Interviewer: The target is the DUF6922 domain-containing protein from Marinilabiliaceae, perhaps one domain of it: MNTEAAKIRPNVSRRAFWDIDYNTIDWENNSQYLIIKVIERGKLQDLFELIKYYGKEKIKKELIGAQKLPQRTFDFARTYFAVNKEDFQCSISRL
The starting binder is a nanobody, numbered straight along its chain: QVQLQESGGGLVQAGGSLRLSCAASGRAVSDYNVGWFRQAPGKEREFVAAITALLGITKYVDSVKGRFTISRDNSKNTVYLEMNSLKPEDTAVYYCGANDNVGYDPDDPNEYDYWGQGTQVTVSS

In silico complex, binder last:
Amino acid sequence: MNTEAAKIRPNVSRRAFWDIDYNTIDWENNSQYLIIKVIERGKLQDLFELIKYYGKEKIKKELIGAQKLPQRTFDFARTYFAVNKEDFQCSISRL
Amino acid sequence: QVQLQESGGGLVQAGGSLRLSCAASGRAVSDYNVGWFRQAPGKEREFVAAITALLGITKYVDSVKGRFTISRDNSKNTVYLEMNSLKPEDTAVYYCGANDNVGYDPDDPNEYDYWGQGTQVTVSS
Repeated sequence: MNTEAAKIRPNVSRRAFWDIDYNTIDWENNSQYLIIKVIERGKLQDLFELIKYYGKEKIKKELIGAQKLPQRTFDFARTYFAVNKEDFQCSISRL
Repeated sequence: QVQLQESGGGLVQAGGSLRLSCAASGRAVSDYNVGWFRQAPGKEREFVAAITALLGITKYVDSVKGRFTISRDNSKNTVYLEMNSLKPEDTAVYYCGANDNVGYDPDDPNEYDYWGQGTQVTVSS
């Protein structure tokens, strides 16, 4: 189990967050958005830090529950979590 | 930083086989997405095959599907390209490239940050 300091904020590089104020990121209330940013533009080490912070199951739920996903993130999530296309809310919302 | 060295190239008759090695040093190869590219004289570097870091998912250019196999051996810190049923049009310098991006386009050489020096494959008719 990580220390209390690990729960304050994840040790994620600024790489994926070039377009926002990194120091003001609210990791607890913007998890879906922040997860997508790391998958789109982050490094593998950043993903491992997100897994330590959120847990793999929360990341999965955030991605399958998203109203919109970039194609690259959708492909990653389907493969990494071994889920079917119909498990995603975004494919349903296009109906 | 990861350093890459290709080996295993050579001259082979059409229909023959070769296995290329992409040996990594400095870092574990399992931490990287790895791709094989090739460049024939007067042509641009083209995608051949890739294997992802996380799950070892593979992708191939259509012209090599069923003939080439990419694999990874973490105990030897090496990615392989097994090439069977070789054709004269497979003649090229083969390069391995690596990146540590989560999302990336495997067939775009600009996605790869680290490159080996290349190994020559020549397939005679």
What does the site look like?

Designer: On the target it is mostly helical, with greasy residues (V38, I39, L44, L47, F48, F76, Y80) beside basic ones (K43 and R72, with R15 nearby). The binder reaches it with its second and third loops, CDR2 and CDR3. Nothing here is measured: the structures, and every effect on binding, are a model's predictions.

Interviewer: Take L54->F, in CDR2. How does that design fare?

Designer: L54->F is expected to hurt. In the starting design, L54 nestles against the target's L44, F48, F76 and Y80. The model finds no dependable placement for the variant, so its contacts can't be read. Phenylalanine is greasy too, so its extra bulk may be the problem.

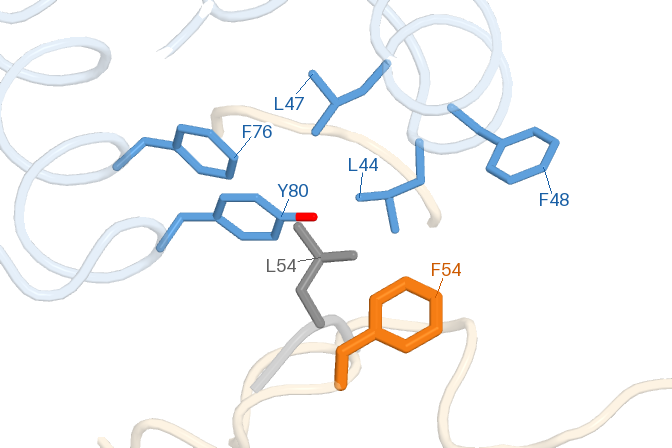
Close-up of L54->F, with the old side chain in gray, the new one in orange and the target's L44, L47, F48, F76 and Y80 in blue. In every panel, a dashed line is a polar contact in that particular model; the text counts only contacts that most of the models share.

Interviewer: Now two mutations in CDR3 of the starting design: V102->N and Y104->D.

Designer: Together, V102->N and Y104->D are disfavored by the calculation. V102 sits among the target's I39, K43, L44, L47 and F76, and its backbone hydrogen-bonds with that of G42. Y104 only grazes R72. Polar asparagine probably suits the greasy pocket poorly, but the pose is unreliable and the two changes can't be separated.

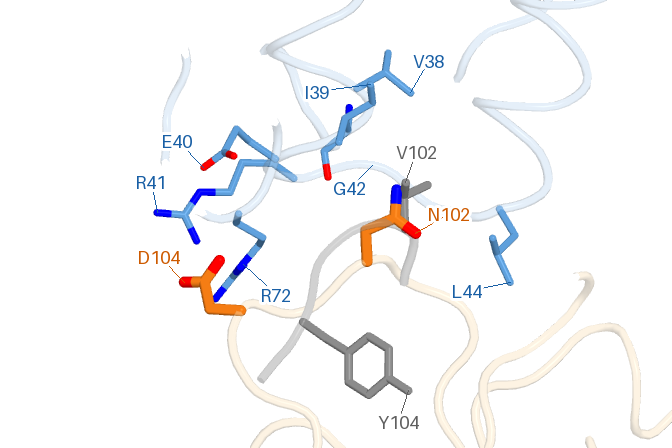
V102->N and Y104->D laid onto the earlier design's pose, near the target's V38, I39, E40, R41, G42, L44 and R72.

Interviewer: The starting design is still the current lead. What if L54->F comes with Y104->H?

Designer: Predicted binding is weaker with L54->F and Y104->H. The phenylalanine again replaces a leucine that touches four greasy target residues, while position 104 starts with little contact to lose. Bulk at 54 is again a plausible cause, though this pair has no trustworthy pose and doesn't show what histidine does.

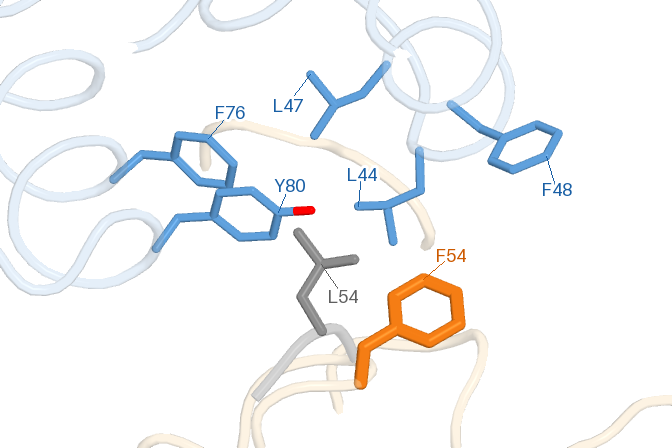
Close-up of L54->F beside the target's L44, L47, F48, F76 and Y80.

Interviewer: Next, on the same lead, D100->N with Y104->E.

Designer: The modelled interaction gets weaker with D100->N and Y104->E. D100, in CDR3, forms a salt bridge with the target's K43 and a backbone-to-backbone hydrogen bond with L44. Asparagine is close in size but uncharged, so losing the attraction to K43 may matter. The new arrangement is uncertain, and Y104->E may contribute.

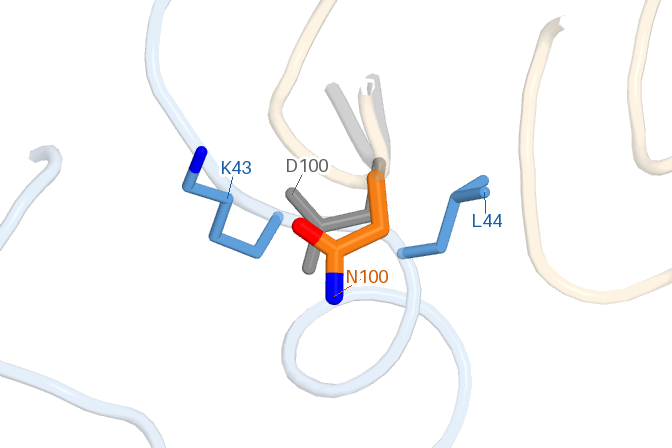
D100->N laid onto the earlier design's pose, near the target's K43 and L44.

Interviewer: And L55->G, in CDR2?

Designer: L55->G makes next to no difference to predicted binding, so the current lead stays. The leucine rests on the target's Y80; glycine, having no side chain, keeps no steady contact. That contact seems to contribute little.

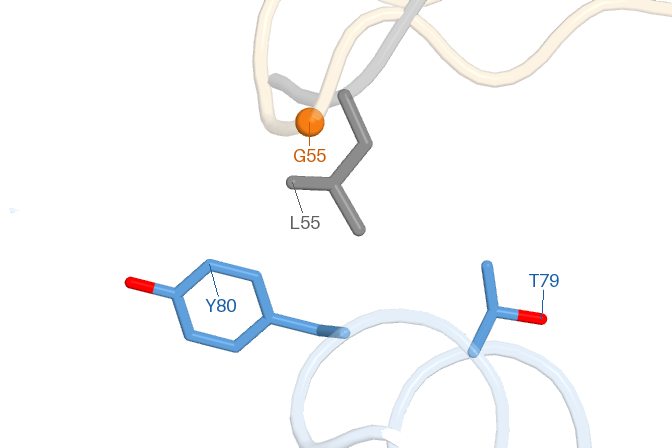
Close-up of L55->G near the target's T79 and Y80.

Interviewer: Back in CDR3, V102->I arrives with Y104->S.

Designer: V102->I plus Y104->S is expected to hurt. Isoleucine keeps V102's greasy character but is slightly larger, and the space between I39, L44, L47 and F76 may not allow for that. It's a tentative reading: the model is unsure of the pose, and the serine changes at the same time.

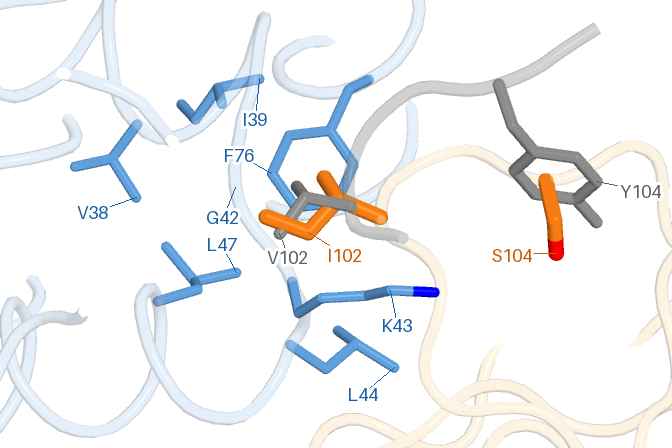
Close-up of V102->I among the target's V38, I39, G42, K43, L44, L47 and F76.

Interviewer: What does D100->S do, with nothing else changed?

Designer: On its own, D100->S weakens predicted binding. Serine is small and neutral, so it can't replace the salt bridge to the target's K43, which may explain the drop. Whether the backbone bond to L44 survives is unclear, because the variant isn't placed with confidence.

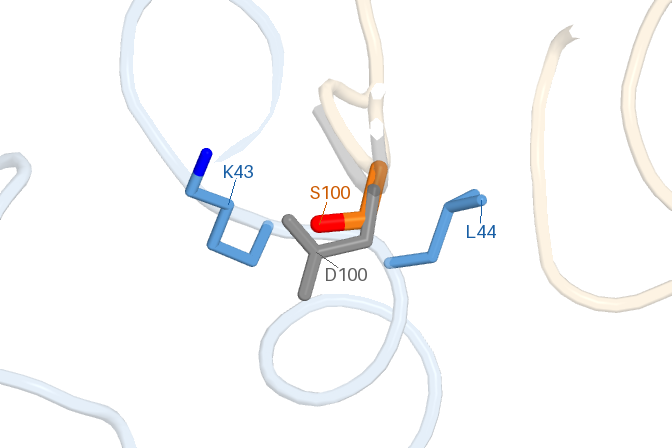
Close-up of D100->S near the target's K43 and L44.

Interviewer: D105 is another acid in CDR3. What about D105->A?

Designer: The calculation disfavors D105->A. The aspartate makes a salt bridge with the target's R72, and alanine has no charge to offer in return. Losing that attraction is a reasonable explanation, although the model can't say where the altered loop settles.

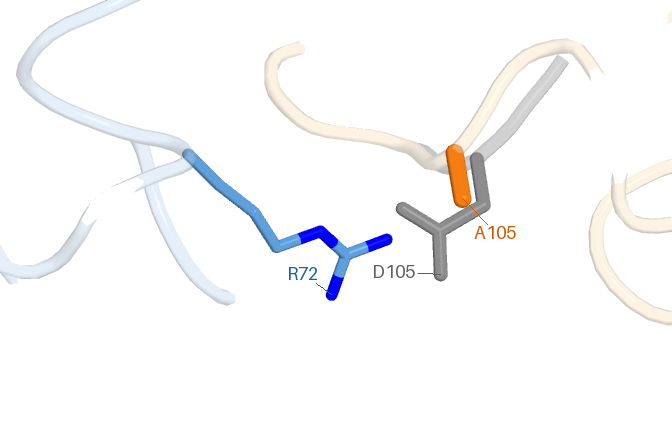
Close-up of D105->A near the target's R72.

Interviewer: Then N101->M, also in CDR3 and on the starting design.

Designer: N101->M is favored by the calculation, and it becomes the current lead. N101 hydrogen-bonds to the target's K43; M101 lies against R15 and R41 instead. The salt bridges from D100 and D113 to K43 disappear, while E111 swaps R72 for R41. The longer side chain's broader contact may outweigh those losses, but that is an inference.

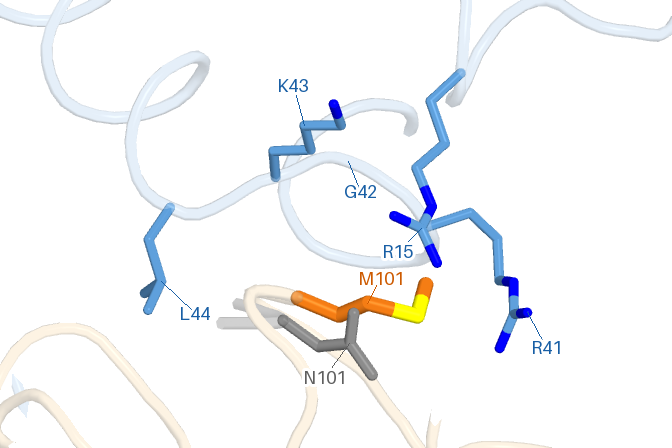
Close-up of N101->M near the target's R15, R41, G42, K43 and L44.

Interviewer: With M101 in place, consider D31->L in CDR1 and G103->Y in CDR3.

Designer: Predicted binding is much weaker with D31->L and G103->Y. D31 merely brushes the target's L44, whereas G103 shares a backbone hydrogen bond with I39. Tyrosine is a very large replacement for glycine and may crowd the loop. The pose is unsettled, though, and neither mutation can be blamed alone.

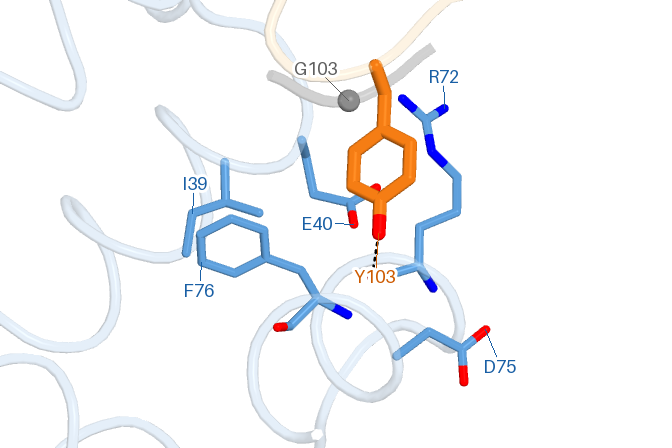
Close-up of G103->Y near the target's I39, E40, R72, D75 and F76.

Interviewer: Still on the M101 lead, M101->Y and Y104->F come together.

Designer: M101->Y with Y104->F is expected to help, and the pair joins the current lead. Y101 rests on the target's R15 but no longer on R41, F104 still just skims R72, and E111 loses its salt bridge to R41. With fewer listed contacts, the interface doesn't explain the gain, nor does it show which mutation brings it.

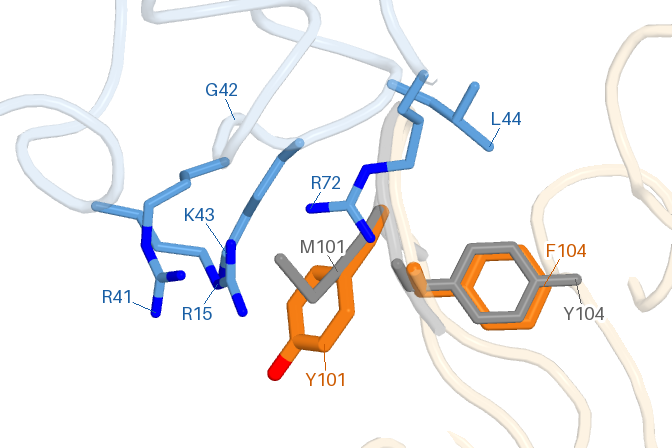
Close-up of M101->Y and Y104->F near the target's R15, R41, G42, K43, L44 and R72.

Interviewer: From there, A53->R in CDR2 joins F104->L in CDR3.

Designer: A53->R and F104->L together make the modelled interaction far weaker. Both positions have only marginal contact beforehand, A53 with the target's L44 and F104 with R72. A long, charged arginine beside a leucine is a plausible source of trouble, but no firm pose backs that up, and F104->L may share the blame.

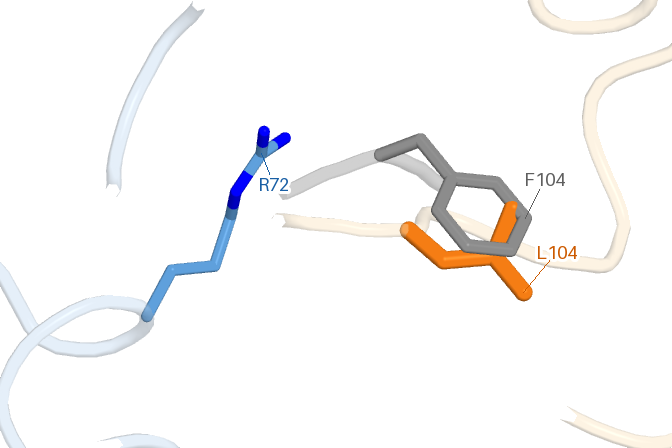
Close-up of F104->L near the target's R72.

Interviewer: Next come D100->G and F104->Y, on the lead with Y101 and F104.

Designer: Predicted binding is weaker with D100->G and F104->Y. G100 keeps the backbone bond to the target's L44 but loses D100's contact with K43. Meanwhile, Y104's backbone gains a hydrogen bond to R72, and E111 regains its salt bridge to R41. Missing the acid near K43 may outweigh these gains, though the paired change leaves doubt.

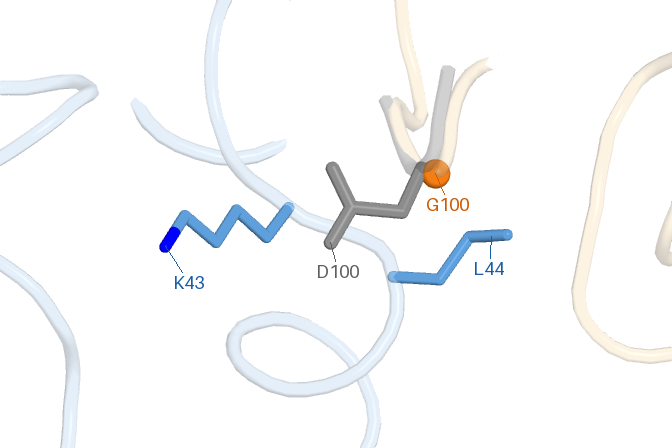
Close-up of D100->G near the target's K43 and L44.

Interviewer: What about swapping one aromatic for another, Y101->W?

Designer: Y101->W is strongly disfavored by the calculation. Oddly, W101 touches more of the target than Y101 does, reaching R41, G42 and K43 as well as R15. The contacts don't account for the drop; they only show that touching more residues needn't mean stronger predicted binding.

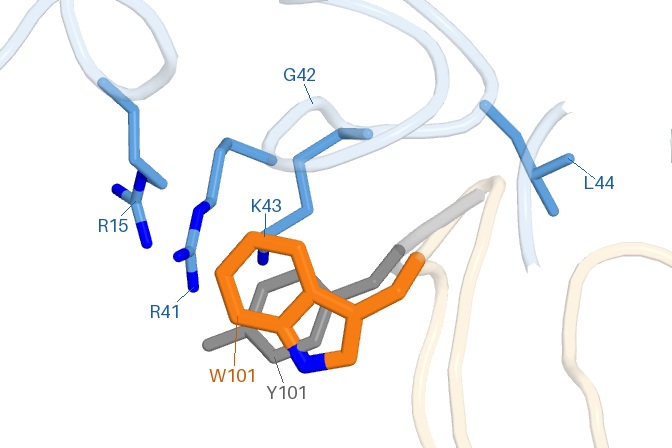
Close-up of Y101->W near the target's R15, R41, G42, K43 and L44.

Interviewer: R15 is basic. Does an acid suit it, as in Y101->E?

Designer: Y101->E is expected to hurt badly. Opposite charges might suggest a good match with the target's R15, but the model gives no reliable pose in which to see one. Glutamate also lacks tyrosine's aromatic ring, which may be part of the loss.

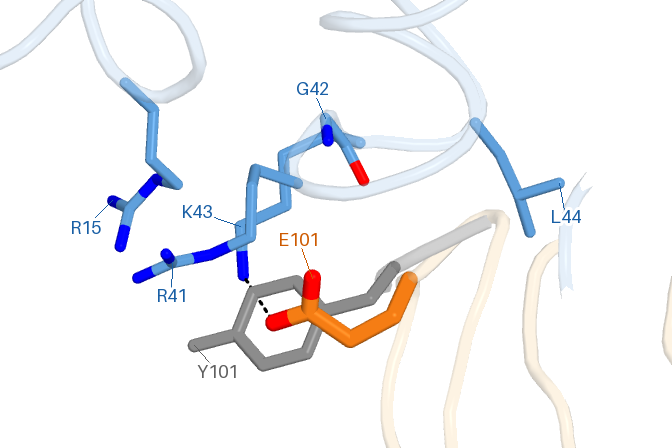
Close-up of Y101->E near the target's R15, R41, G42, K43 and L44.

Interviewer: Then V102->A, alone on the same lead.

Designer: With V102->A, predicted binding becomes far weaker. V102 still fills the space between the target's I39, L44, L47 and F76. Alanine is greasy but smaller, so it probably fills that space less well, although its exact placement is uncertain.

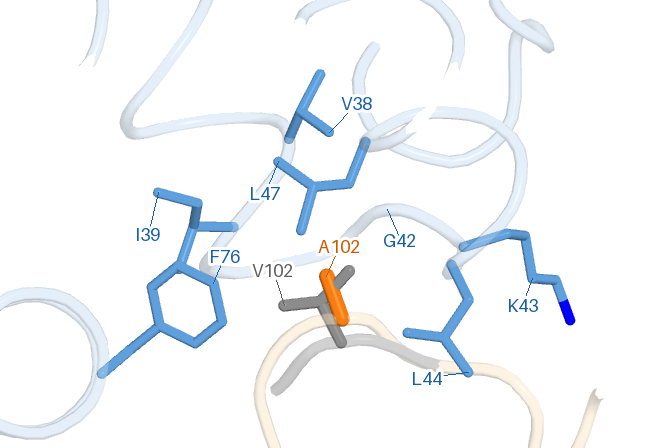
Close-up of V102->A near the target's V38, I39, G42, K43, L44, L47 and F76.

Interviewer: And next door, G103->V?

Designer: G103->V makes the modelled interaction stronger, so V103 enters the current lead. G103 offers a backbone hydrogen bond to the target's I39. That bond is no longer listed, but V103's side chain now meets I39, E40, R72 and F76. The added greasy surface against I39 and F76 is a likely reason.

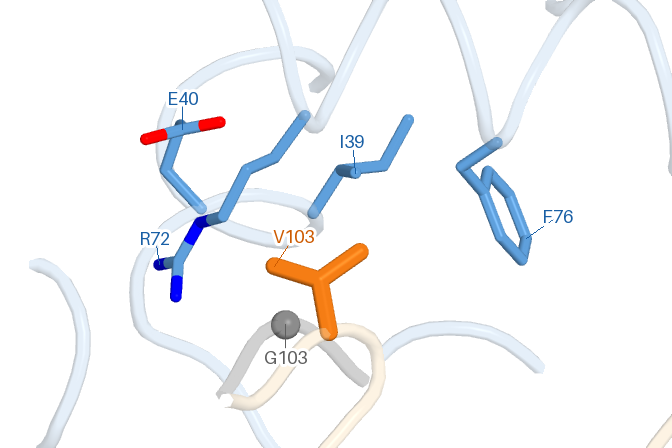
Close-up of G103->V near the target's I39, E40, R72 and F76.

Interviewer: With V103 in the lead, take L55->F and V103->P.

Designer: L55->F and V103->P together are heavily disfavored by the calculation. L55 now touches the target's T79, and V103 has its four contacts. Proline is rigid and may force the loop out of shape, but the model can't place this variant firmly, and the phenylalanine could also do harm.

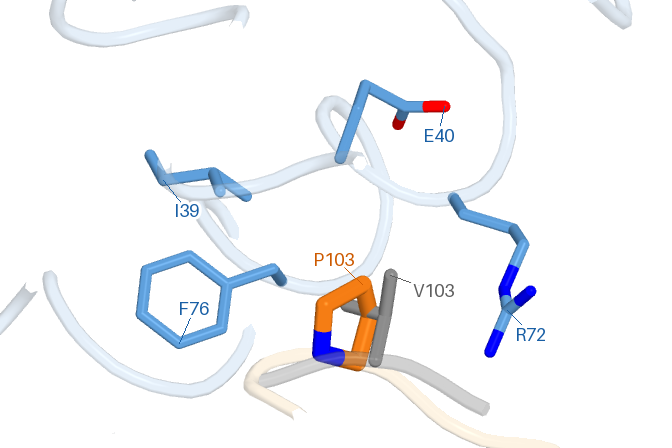
Close-up of V103->P near the target's I39, E40, R72 and F76.

Interviewer: So which design ends up best?

Designer: The one carrying N101->Y, G103->V and Y104->F relative to the start. Its predicted binding is far stronger than the starting design's, and its pose is modelled with confidence.

Final binder: QVQLQESGGGLVQAGGSLRLSCAASGRAVSDYNVGWFRQAPGKEREFVAAITALLGITKYVDSVKGRFTISRDNSKNTVYLEMNSLKPEDTAVYYCGANDYVVFDPDDPNEYDYWGQGTQVTVSS

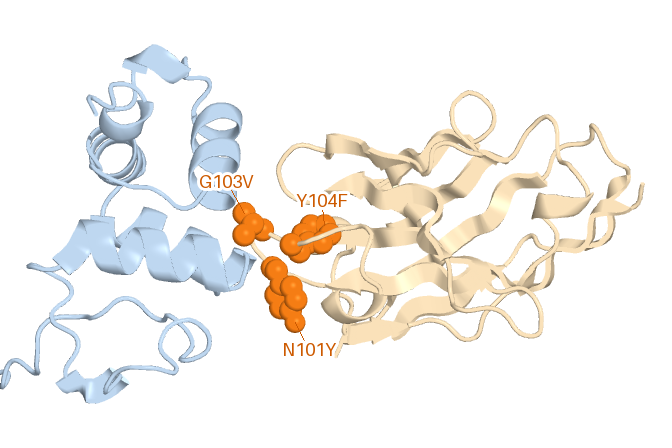
The whole final complex, with the target in pale blue, the binder in pale orange and the side chains that differ from the start as orange spheres.

Interviewer: What does this target want from a binder?

Designer: The predictions favor a compact, greasy core. Position 102 wants valine: alanine alone is much worse, and isoleucine and asparagine do poorly in paired designs. Position 54 wants leucine rather than phenylalanine, against L44, F48, F76 and Y80. At 103, valine beats glycine; tyrosine and proline appear only in poor pairs, so the case against them is softer.

Around that core, keep aspartate at 100, near K43. Serine alone is worse, and asparagine and glycine also lose in pairs. At 101, methionine improves on asparagine, and tyrosine does better still alongside Y104->F, while tryptophan and glutamate are far worse. D105 matters in the starting design, but its salt bridge to R72 isn't among the final contacts, so keeping it is simply cautious.

Position 55 tolerates even glycine, and 104 never changes alone, so its preference stays open. Above all, the predictions warn against oversized side chains in the core, against losing the acid at 100, and against judging a design by its number of contacts.